How should an antibody hold a surface where acidic side chains sit among exposed aliphatic and aromatic ones? Carboxylates are costly to take out of water without a polar partner, while their greasy neighbours gain from being covered. A loop-rich site on U1-hexatoxin-Iw1e, from Illawarra wisharti, posed this problem for an antibody Fv. All the structures and binding outcomes described here came from computation, and none was measured.

Target sequence: EQCGDKVCGEGTCCSEFPVVHCRELGIVDDLCMSPGETTDSGRYLFFCPCETGLRCDKNDWTCKQDSS

Starting Fv: VH: QVQLVESGGGVVRPGRSLRLSCAASGFTFSEYAMNWVRQAPGKGLEWVAYIARGSRRKYYRDSVKGRFTISRDDSKNTLYLQMNSLRTEDTAVYYCARKAKGLDPDGKPLRGLDVWGLGTTVTVSS VL: DIVMTQSPLSLSVTPGEPASISCRSSQSLQVSPDMTLLDWYLQKPGHSPQLLIYLASNRFSGVPDRFSGSGSGTEYTLKISRVEAEDVGVYYCMQHFDPLLTFGQGTKLEIK

Here is the predicted structure of the unmutated complex.
Amino acid sequence: EQCGDKVCGEGTCCSEFPVVHCRELGIVDDLCMSPGETTDSGRYLFFCPCETGLRCDKNDWTCKQDSS
Amino acid sequence: QVQLVESGGGVVRPGRSLRLSCAASGFTFSEYAMNWVRQAPGKGLEWVAYIARGSRRKYYRDSVKGRFTISRDDSKNTLYLQMNSLRTEDTAVYYCARKAKGLDPDGKPLRGLDVWGLGTTVTVSS
Amino acid sequence: DIVMTQSPLSLSVTPGEPASISCRSSQSLQVSPDMTLLDWYLQKPGHSPQLLIYLASNRFSGVPDRFSGSGSGTEYTLKISRVEAEDVGVYYCMQHFDPLLTFGQGTKLEIK
């Protein structure tokens, strides 16, 4: 994913705050956004989606273990 | 009863090291993220460091990064702060604080630093 | 870092009168309309800080209902409807939108 001067690799997302940069995906209990909940520019404002195997709980906006 | 008790503070000269401990009781320590927060004499609160459960992620304020190391031993219900290369501006009361989680009785997210210890004093002076 | 600015820094109140403390953040602290990552803490003289209000407006367990929090975006207010002697201390707002937590400077409340 293009992110300013970089391409964000696996395990990261493009975040706008504090400056446009690649931020690590959320781990358990991290604040998060659901995949695709970006600004109009396609970047995440602050929080990334959760790492593979976790989901972003919309009740409290933290990463939880997938309940599969 | 939920409780946090800090220890390991003292008076040291600049450049020396101290290790703070925070003993937790009355809750499942391993399930909570923890913080250190400090307060210089006569000053406001200043966040120092954070550790996620399982030690999967650690954050530090810029002024202590590289000098302080937060860690935890879940088998001993204990949080630690290793403070190396101490400076006079590190003089403060150091609190450990638990990050709340889960839901409140109304079903809303419970958040904030809901349990604080009594503090341990670190004085760095020549 | 998200900068938190409180006003006033000191407040002297007659018992039984209302008090109001403001906190401004350098960016919005809202994740959603229902979730604002702003807390208020009280540190009574000689004591550790204690949580009063979380997520801008929710009273923590045991906090009297004379305390209320409000605000959105970058501006937040803590109100005490009728100040009592036990309310003396320093009040701090704190953001936890950024994992690098930051506190306001504190507002000292005293009784006239």

Residues are numbered sequentially along each chain, without an antibody numbering scheme.

In the starting model, heavy-chain R53, R56 and R57 in CDR-H2 faced the target's acidic E24, D29, D30 and E51, while CDR-H3 met target D60. The light chain covered target F17, L31, F46, F47 and W61. A script chose the substitutions, and each variant was compared with the current lead, initially this starting design.

## Heavy-chain A52S and K58M, light-chain P99A

Combining heavy-chain A52S and K58M with light-chain P99A left predicted affinity about the same, and the variant was not kept. Heavy-chain residue 52 only grazed target I27 as either alanine or serine. The other two positions had no lasting contact before or after.

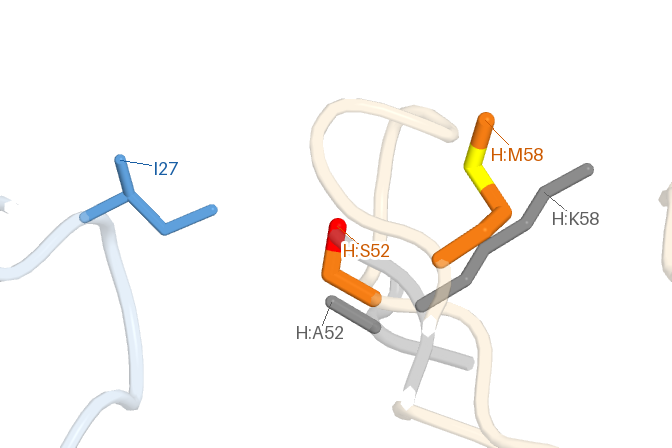
Heavy-chain A52S and K58M with target I27, showing old side chains in gray, new ones in orange and the target in blue. Only one of the repeated predictions is pictured each time, with dashes for its possible hydrogen bonds; the text goes by what most predictions agree on, which may be fewer bonds.

## Heavy-chain R56Y, light-chain Q27V and P99T

Predicted affinity decreased with heavy-chain R56Y plus light-chain Q27V and P99T. The arginine had lain against target I27 and formed a salt bridge with E51, the glutamine had touched target F17, and the proline had no steady partner. Losing the charge pair was a plausible cause, but the new pose was uncertain and the substitutions could not be separated.

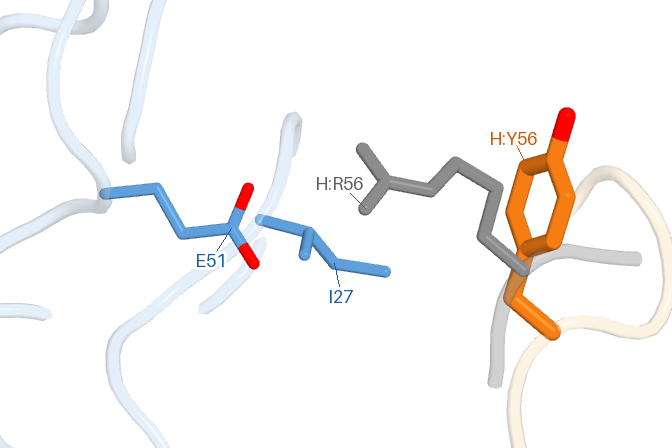
Heavy-chain R56Y with target I27 and E51.

## Light-chain M35H

Light-chain M35H was about equal by the score and was not adopted. This CDR-L1 methionine had rested against target D60 and W61. The variant could not be placed reliably, so whether histidine took over that role remained unknown.

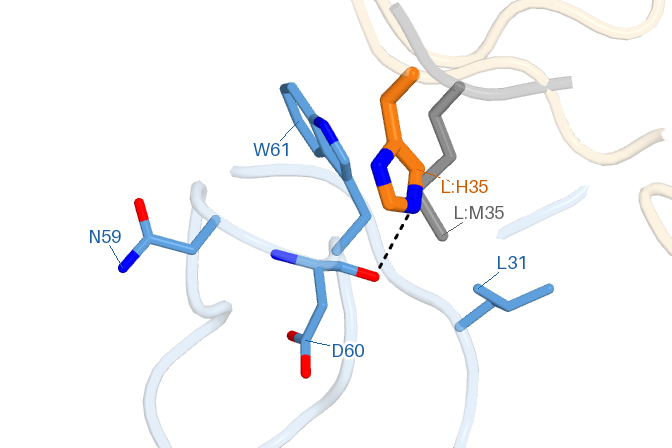
Light-chain M35H with target L31, N59, D60 and W61.

## Heavy-chain R56H

On its own, heavy-chain R56H decreased predicted affinity. Histidine is shorter than arginine and mostly uncharged at neutral pH, so it probably could not both cover target I27 and pair with E51. No dependable pose was available to check this.

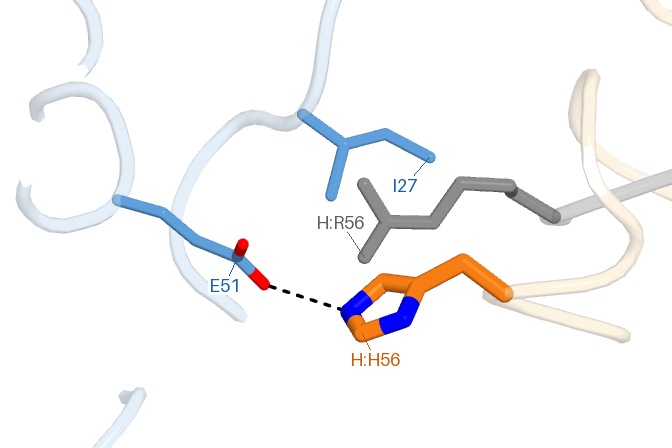
Heavy-chain R56H with target I27 and E51.

## Heavy-chain E31D

Heavy-chain E31D made little difference to predicted affinity and was set aside. The CDR-H1 glutamate had no stable contact, and aspartate only brushed target D29. Keeping the same charge at the rim of the site seemed to matter little.

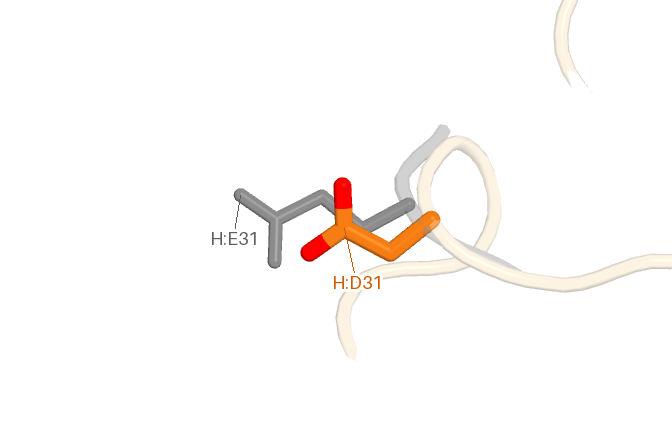
Heavy-chain E31D, with no target residue near enough to draw.

## Light-chain M35I

The light-chain M35I variant was slightly inferior by the score. Branched isoleucine may have fitted against target D60 and W61 less easily than flexible methionine, although the pose was too uncertain to show it.

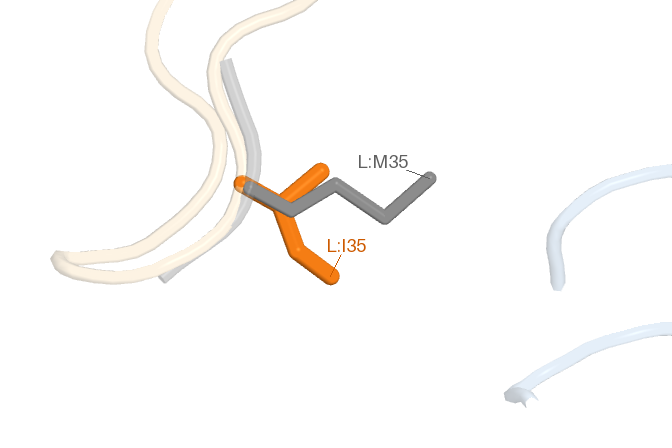
Light-chain M35I, with the old binder laid onto the new pose and no target residue near enough to draw.

## Heavy-chain K58I

Predicted affinity held steady with heavy-chain K58I, so the starting design remained the current lead. Neither side chain engaged the target, despite lying beside the CDR-H2 arginines. Contacts shifted around target D60 and W61 without a net benefit.

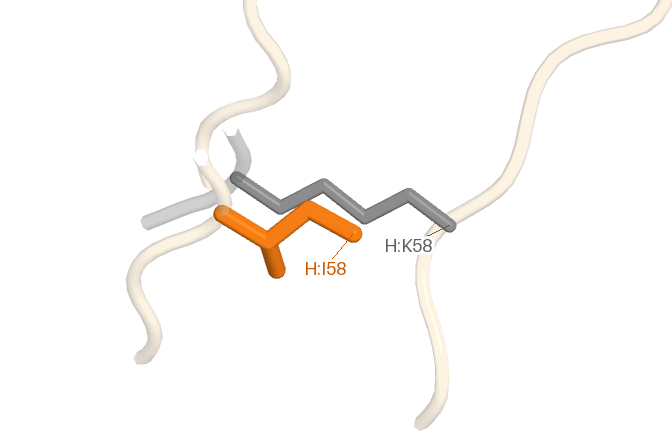
Heavy-chain K58I, with no target residue in drawing range.

## Heavy-chain R53I

Heavy-chain R53I increased predicted affinity, and this variant became the current lead. Arginine had formed a salt bridge with target D29, whereas isoleucine nestled against both V28 and D29. Meanwhile, heavy-chain K99 in CDR-H3 picked up a salt bridge to target D29 and a hydrogen bond to its backbone.

The likely advantage was a division of labour: isoleucine supplied nonpolar packing while lysine satisfied the charge. A salt bridge can be expendable when another residue is placed to replace it.

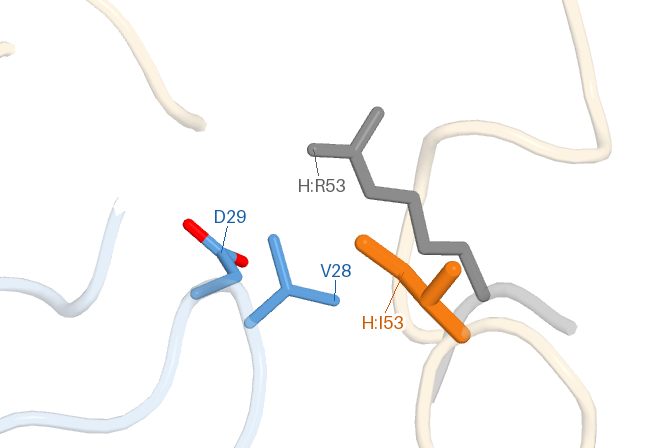
Heavy-chain R53I with target V28 and D29.

## Light-chain Q27N, M35H and F97Y

Together, light-chain Q27N, M35H and F97Y were inferior by the score. Locally, little looked amiss. Asparagine skimmed target F17 as glutamine had, histidine kept target W61 and added a hydrogen bond to the D60 backbone, and tyrosine reached target F47 as well as F46. However, heavy-chain I53 lost its hold on target V28 and D29, suggesting that gains on one side came at the other's expense.

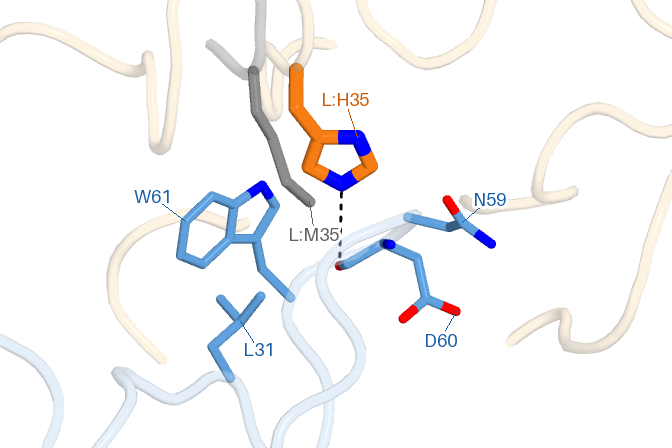
Light-chain M35H with target L31, N59, D60 and W61.

## Heavy-chain A52S

Tested alone, heavy-chain A52S left predicted affinity essentially unchanged and was not retained. Serine, like alanine, made only glancing contact with target I27, and its hydroxyl found no steady partner on the target.

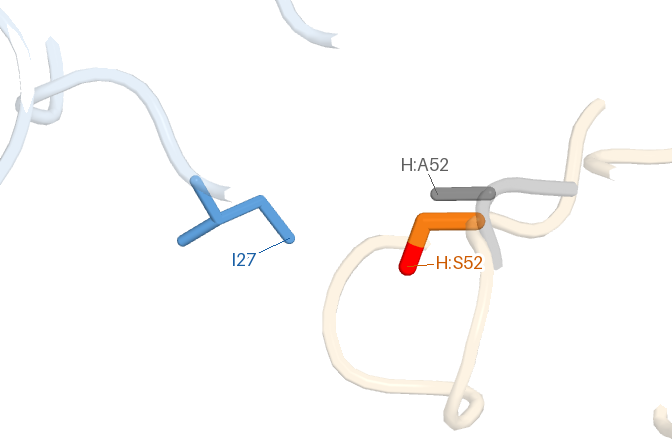
Heavy-chain A52S with target I27.

## Heavy-chain R56A

Predicted affinity decreased with heavy-chain R56A. A methyl group offers neither the reach that covered target I27 nor the charge that paired with E51. The pose was again unreliable, but tyrosine, histidine and alanine had now all appeared here in inferior variants, pointing to a need for a long, positive side chain.

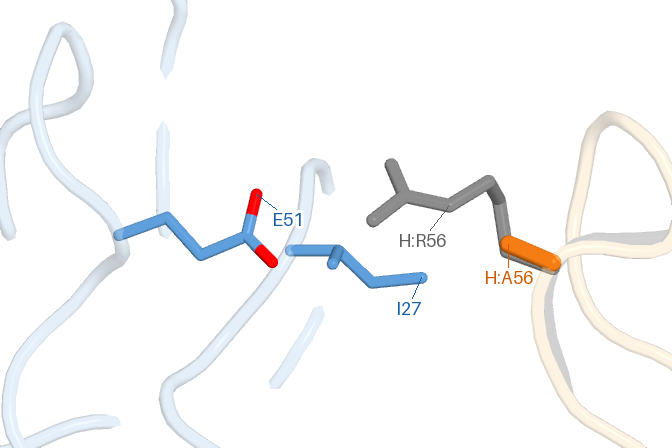
Heavy-chain R56A with target I27 and E51.

## Heavy-chain P109N

Heavy-chain P109N was inferior to the current lead by the score. Asparagine preserved proline's contact with target D60 and added a hydrogen bond to the N59 backbone. Elsewhere, heavy-chain I53 came away from target V28 and D29, and heavy-chain R111 approached the similarly charged target K64. Proline's rigid ring may have held CDR-H3 in a shape worth more than the new bond.

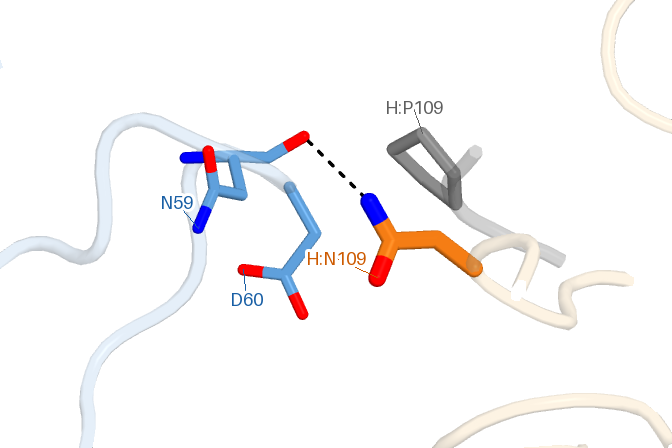
Heavy-chain P109N with target N59 and D60.

## Heavy-chain I53D

Heavy-chain I53D caused a large decrease in predicted affinity. Isoleucine had lain against target V28 and D29, where aspartate would meet a nonpolar side chain and another negative charge. No trustworthy pose emerged, but that mismatch fitted the order at this position: isoleucine, then arginine, with aspartate far behind isoleucine.

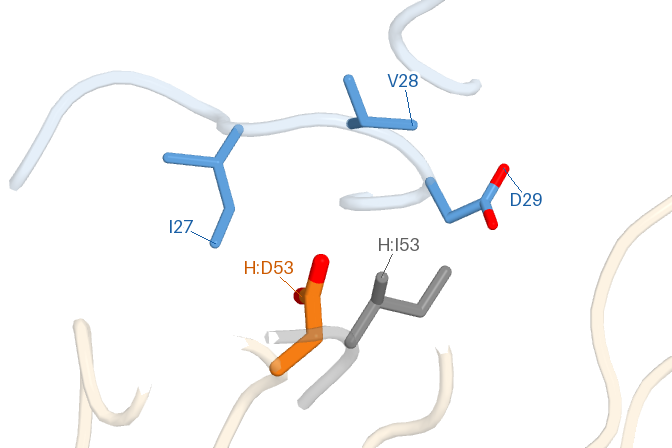
Heavy-chain I53D with target I27, V28 and D29.

## Heavy-chain A52S, light-chain S32G and L100S

Heavy-chain A52S with light-chain S32G and L100S produced a large increase in predicted affinity, and all three were carried forward. Heavy-chain residue 52 still only grazed target I27, and neither light-chain position had a steady contact before or after. The changes lay elsewhere: heavy-chain Y59 gained a hydrogen bond to target E24, and heavy-chain L103 settled against target N59 and D60, although heavy-chain I53 lost target V28.

Since A52S alone had been neutral, the light-chain substitutions or the combination probably mattered. A flexible glycine in CDR-L1 and a smaller residue in CDR-L3 might have let neighbouring loops seat differently, but neither could be credited individually.

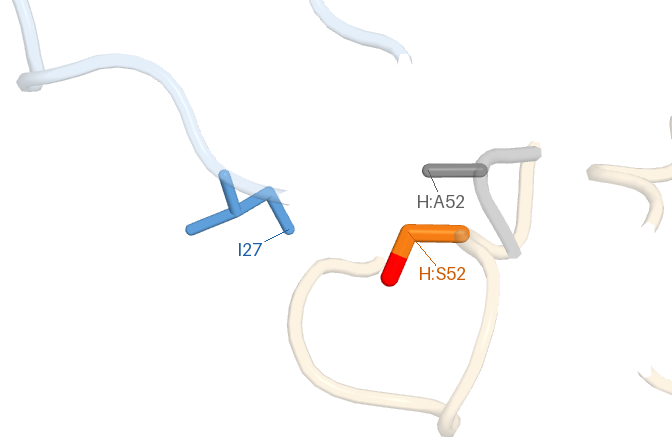
Heavy-chain A52S with target I27.

## Heavy-chain Y50R and G102Q, light-chain S28V

The variant carrying heavy-chain Y50R and G102Q with light-chain S28V was far inferior by the score. The original residues had lightly touched target D30, D60 and F17, respectively, and their replacements held no steady contacts. The recently gained interactions of heavy-chain Y59 and L103 vanished, and heavy-chain R111 neared target K64. Disturbed loop shapes were a possible cause.

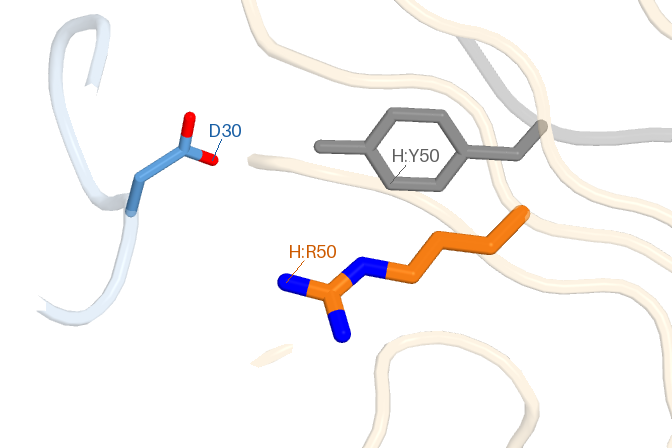
Heavy-chain Y50R with target D30.

## Heavy-chain K58M

Heavy-chain K58M roughly tied with the current lead by the score and was not kept. Methionine, like lysine, had no lasting contact with the target, consistent with the earlier tolerance of this position.

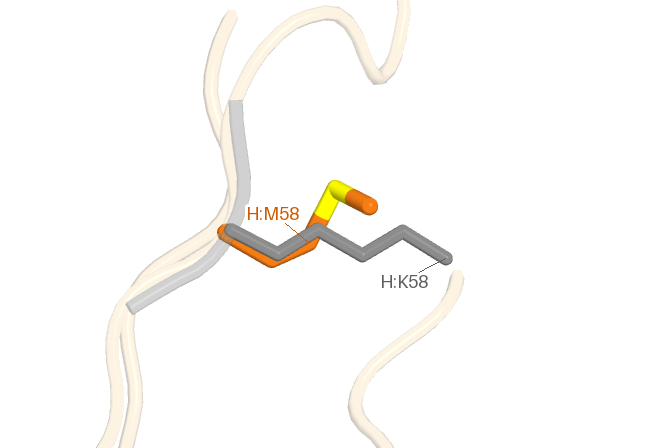
Heavy-chain K58M, with no target residue near enough to draw.

## Light-chain P99H

With light-chain P99H, predicted affinity increased slightly, making this the current lead. Neither residue at this CDR-L3 position contacted the target steadily, and no contacts changed elsewhere, so the small gain went unexplained.

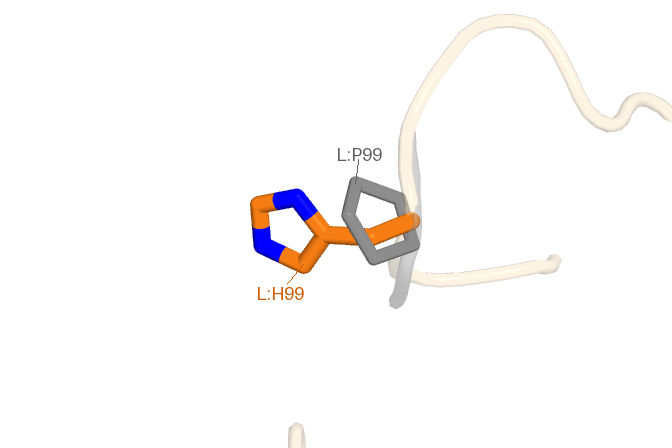
Light-chain P99H, with no target residue in drawing range.

## Heavy-chain L103Y

Predicted affinity barely moved with heavy-chain L103Y, and leucine stayed. It had covered target N59 and D60, while tyrosine concentrated on D60 through packing and a hydrogen bond. Light-chain D98 also gained a salt bridge to target R23. Such polar contacts may only have repaid the cost of displacing water.

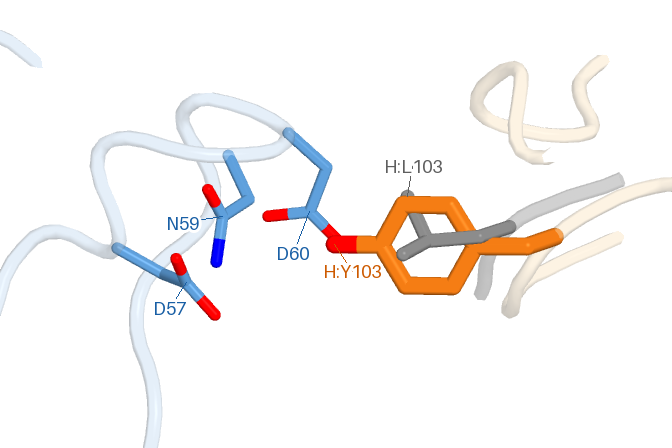
Heavy-chain L103Y with target D57, N59 and D60.

## Heavy-chain P109R, light-chain S28W and F97L

Heavy-chain P109R with light-chain S28W and F97L sharply decreased predicted affinity. Arginine kept proline's contact with target D60 and bonded to the N59 backbone, while tryptophan brushed target F46 where serine had brushed F17. Leucine retained target F46 but lost the F17 contact that phenylalanine had made. Reduced aromatic packing and a looser CDR-H3 were both plausible causes, the latter echoing P109N.

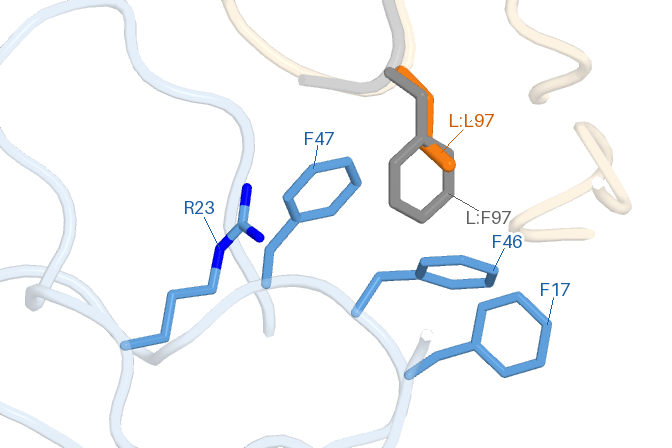
Light-chain F97L with target F17, R23, F46 and F47.

## The final design

The best design carried heavy-chain A52S and R53I with light-chain S32G, P99H and L100S. It was far superior to the start by the score, and its interface was predicted with moderate confidence.

Final Fv: VH: QVQLVESGGGVVRPGRSLRLSCAASGFTFSEYAMNWVRQAPGKGLEWVAYISIGSRRKYYRDSVKGRFTISRDDSKNTLYLQMNSLRTEDTAVYYCARKAKGLDPDGKPLRGLDVWGLGTTVTVSS VL: DIVMTQSPLSLSVTPGEPASISCRSSQSLQVGPDMTLLDWYLQKPGHSPQLLIYLASNRFSGVPDRFSGSGSGTEYTLKISRVEAEDVGVYYCMQHFDHSLTFGQGTKLEIK

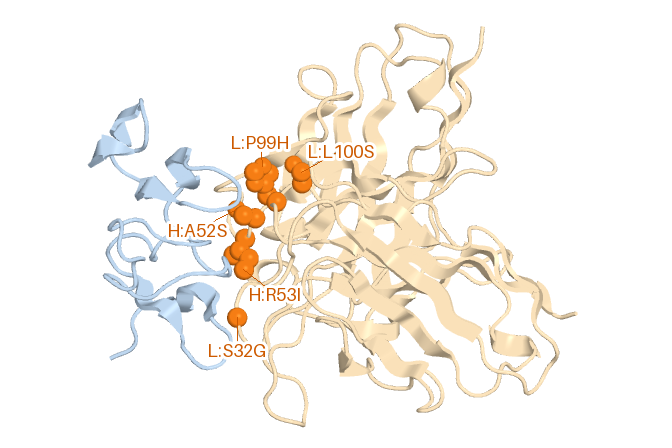
The final complex, with the target in pale blue, the binder in pale orange and side chains that differ from the start as orange spheres.

## What this target wanted

The predictions favored long, positive side chains at particular acids: heavy-chain R56 at target E51, heavy-chain R57 at target E24 and D30, and heavy-chain K99 at target D29. Both arginines also covered target I27, and heavy-chain Y59 hydrogen-bonded to target E24. At heavy-chain position 53, beside target V28 and D29, nonpolar isoleucine was preferred to either charge.

Around target N59 and D60, the models favored heavy-chain P109 and accepted leucine or tyrosine at heavy-chain position 103. Hydrophobic light-chain V31, L37 and F97 covered the target's F17, L31, F46 and F47 patch. Small residues at light-chain positions 32 and 100 accompanied the largest predicted gain without steady contacts of their own.

The predictions argued against replacing heavy-chain R56 or P109 and against an acid at heavy-chain position 53. Poses that brought heavy-chain R111 near target K64 also fared poorly, and an extra hydrogen bond was no guarantee of improvement when packing elsewhere was lost.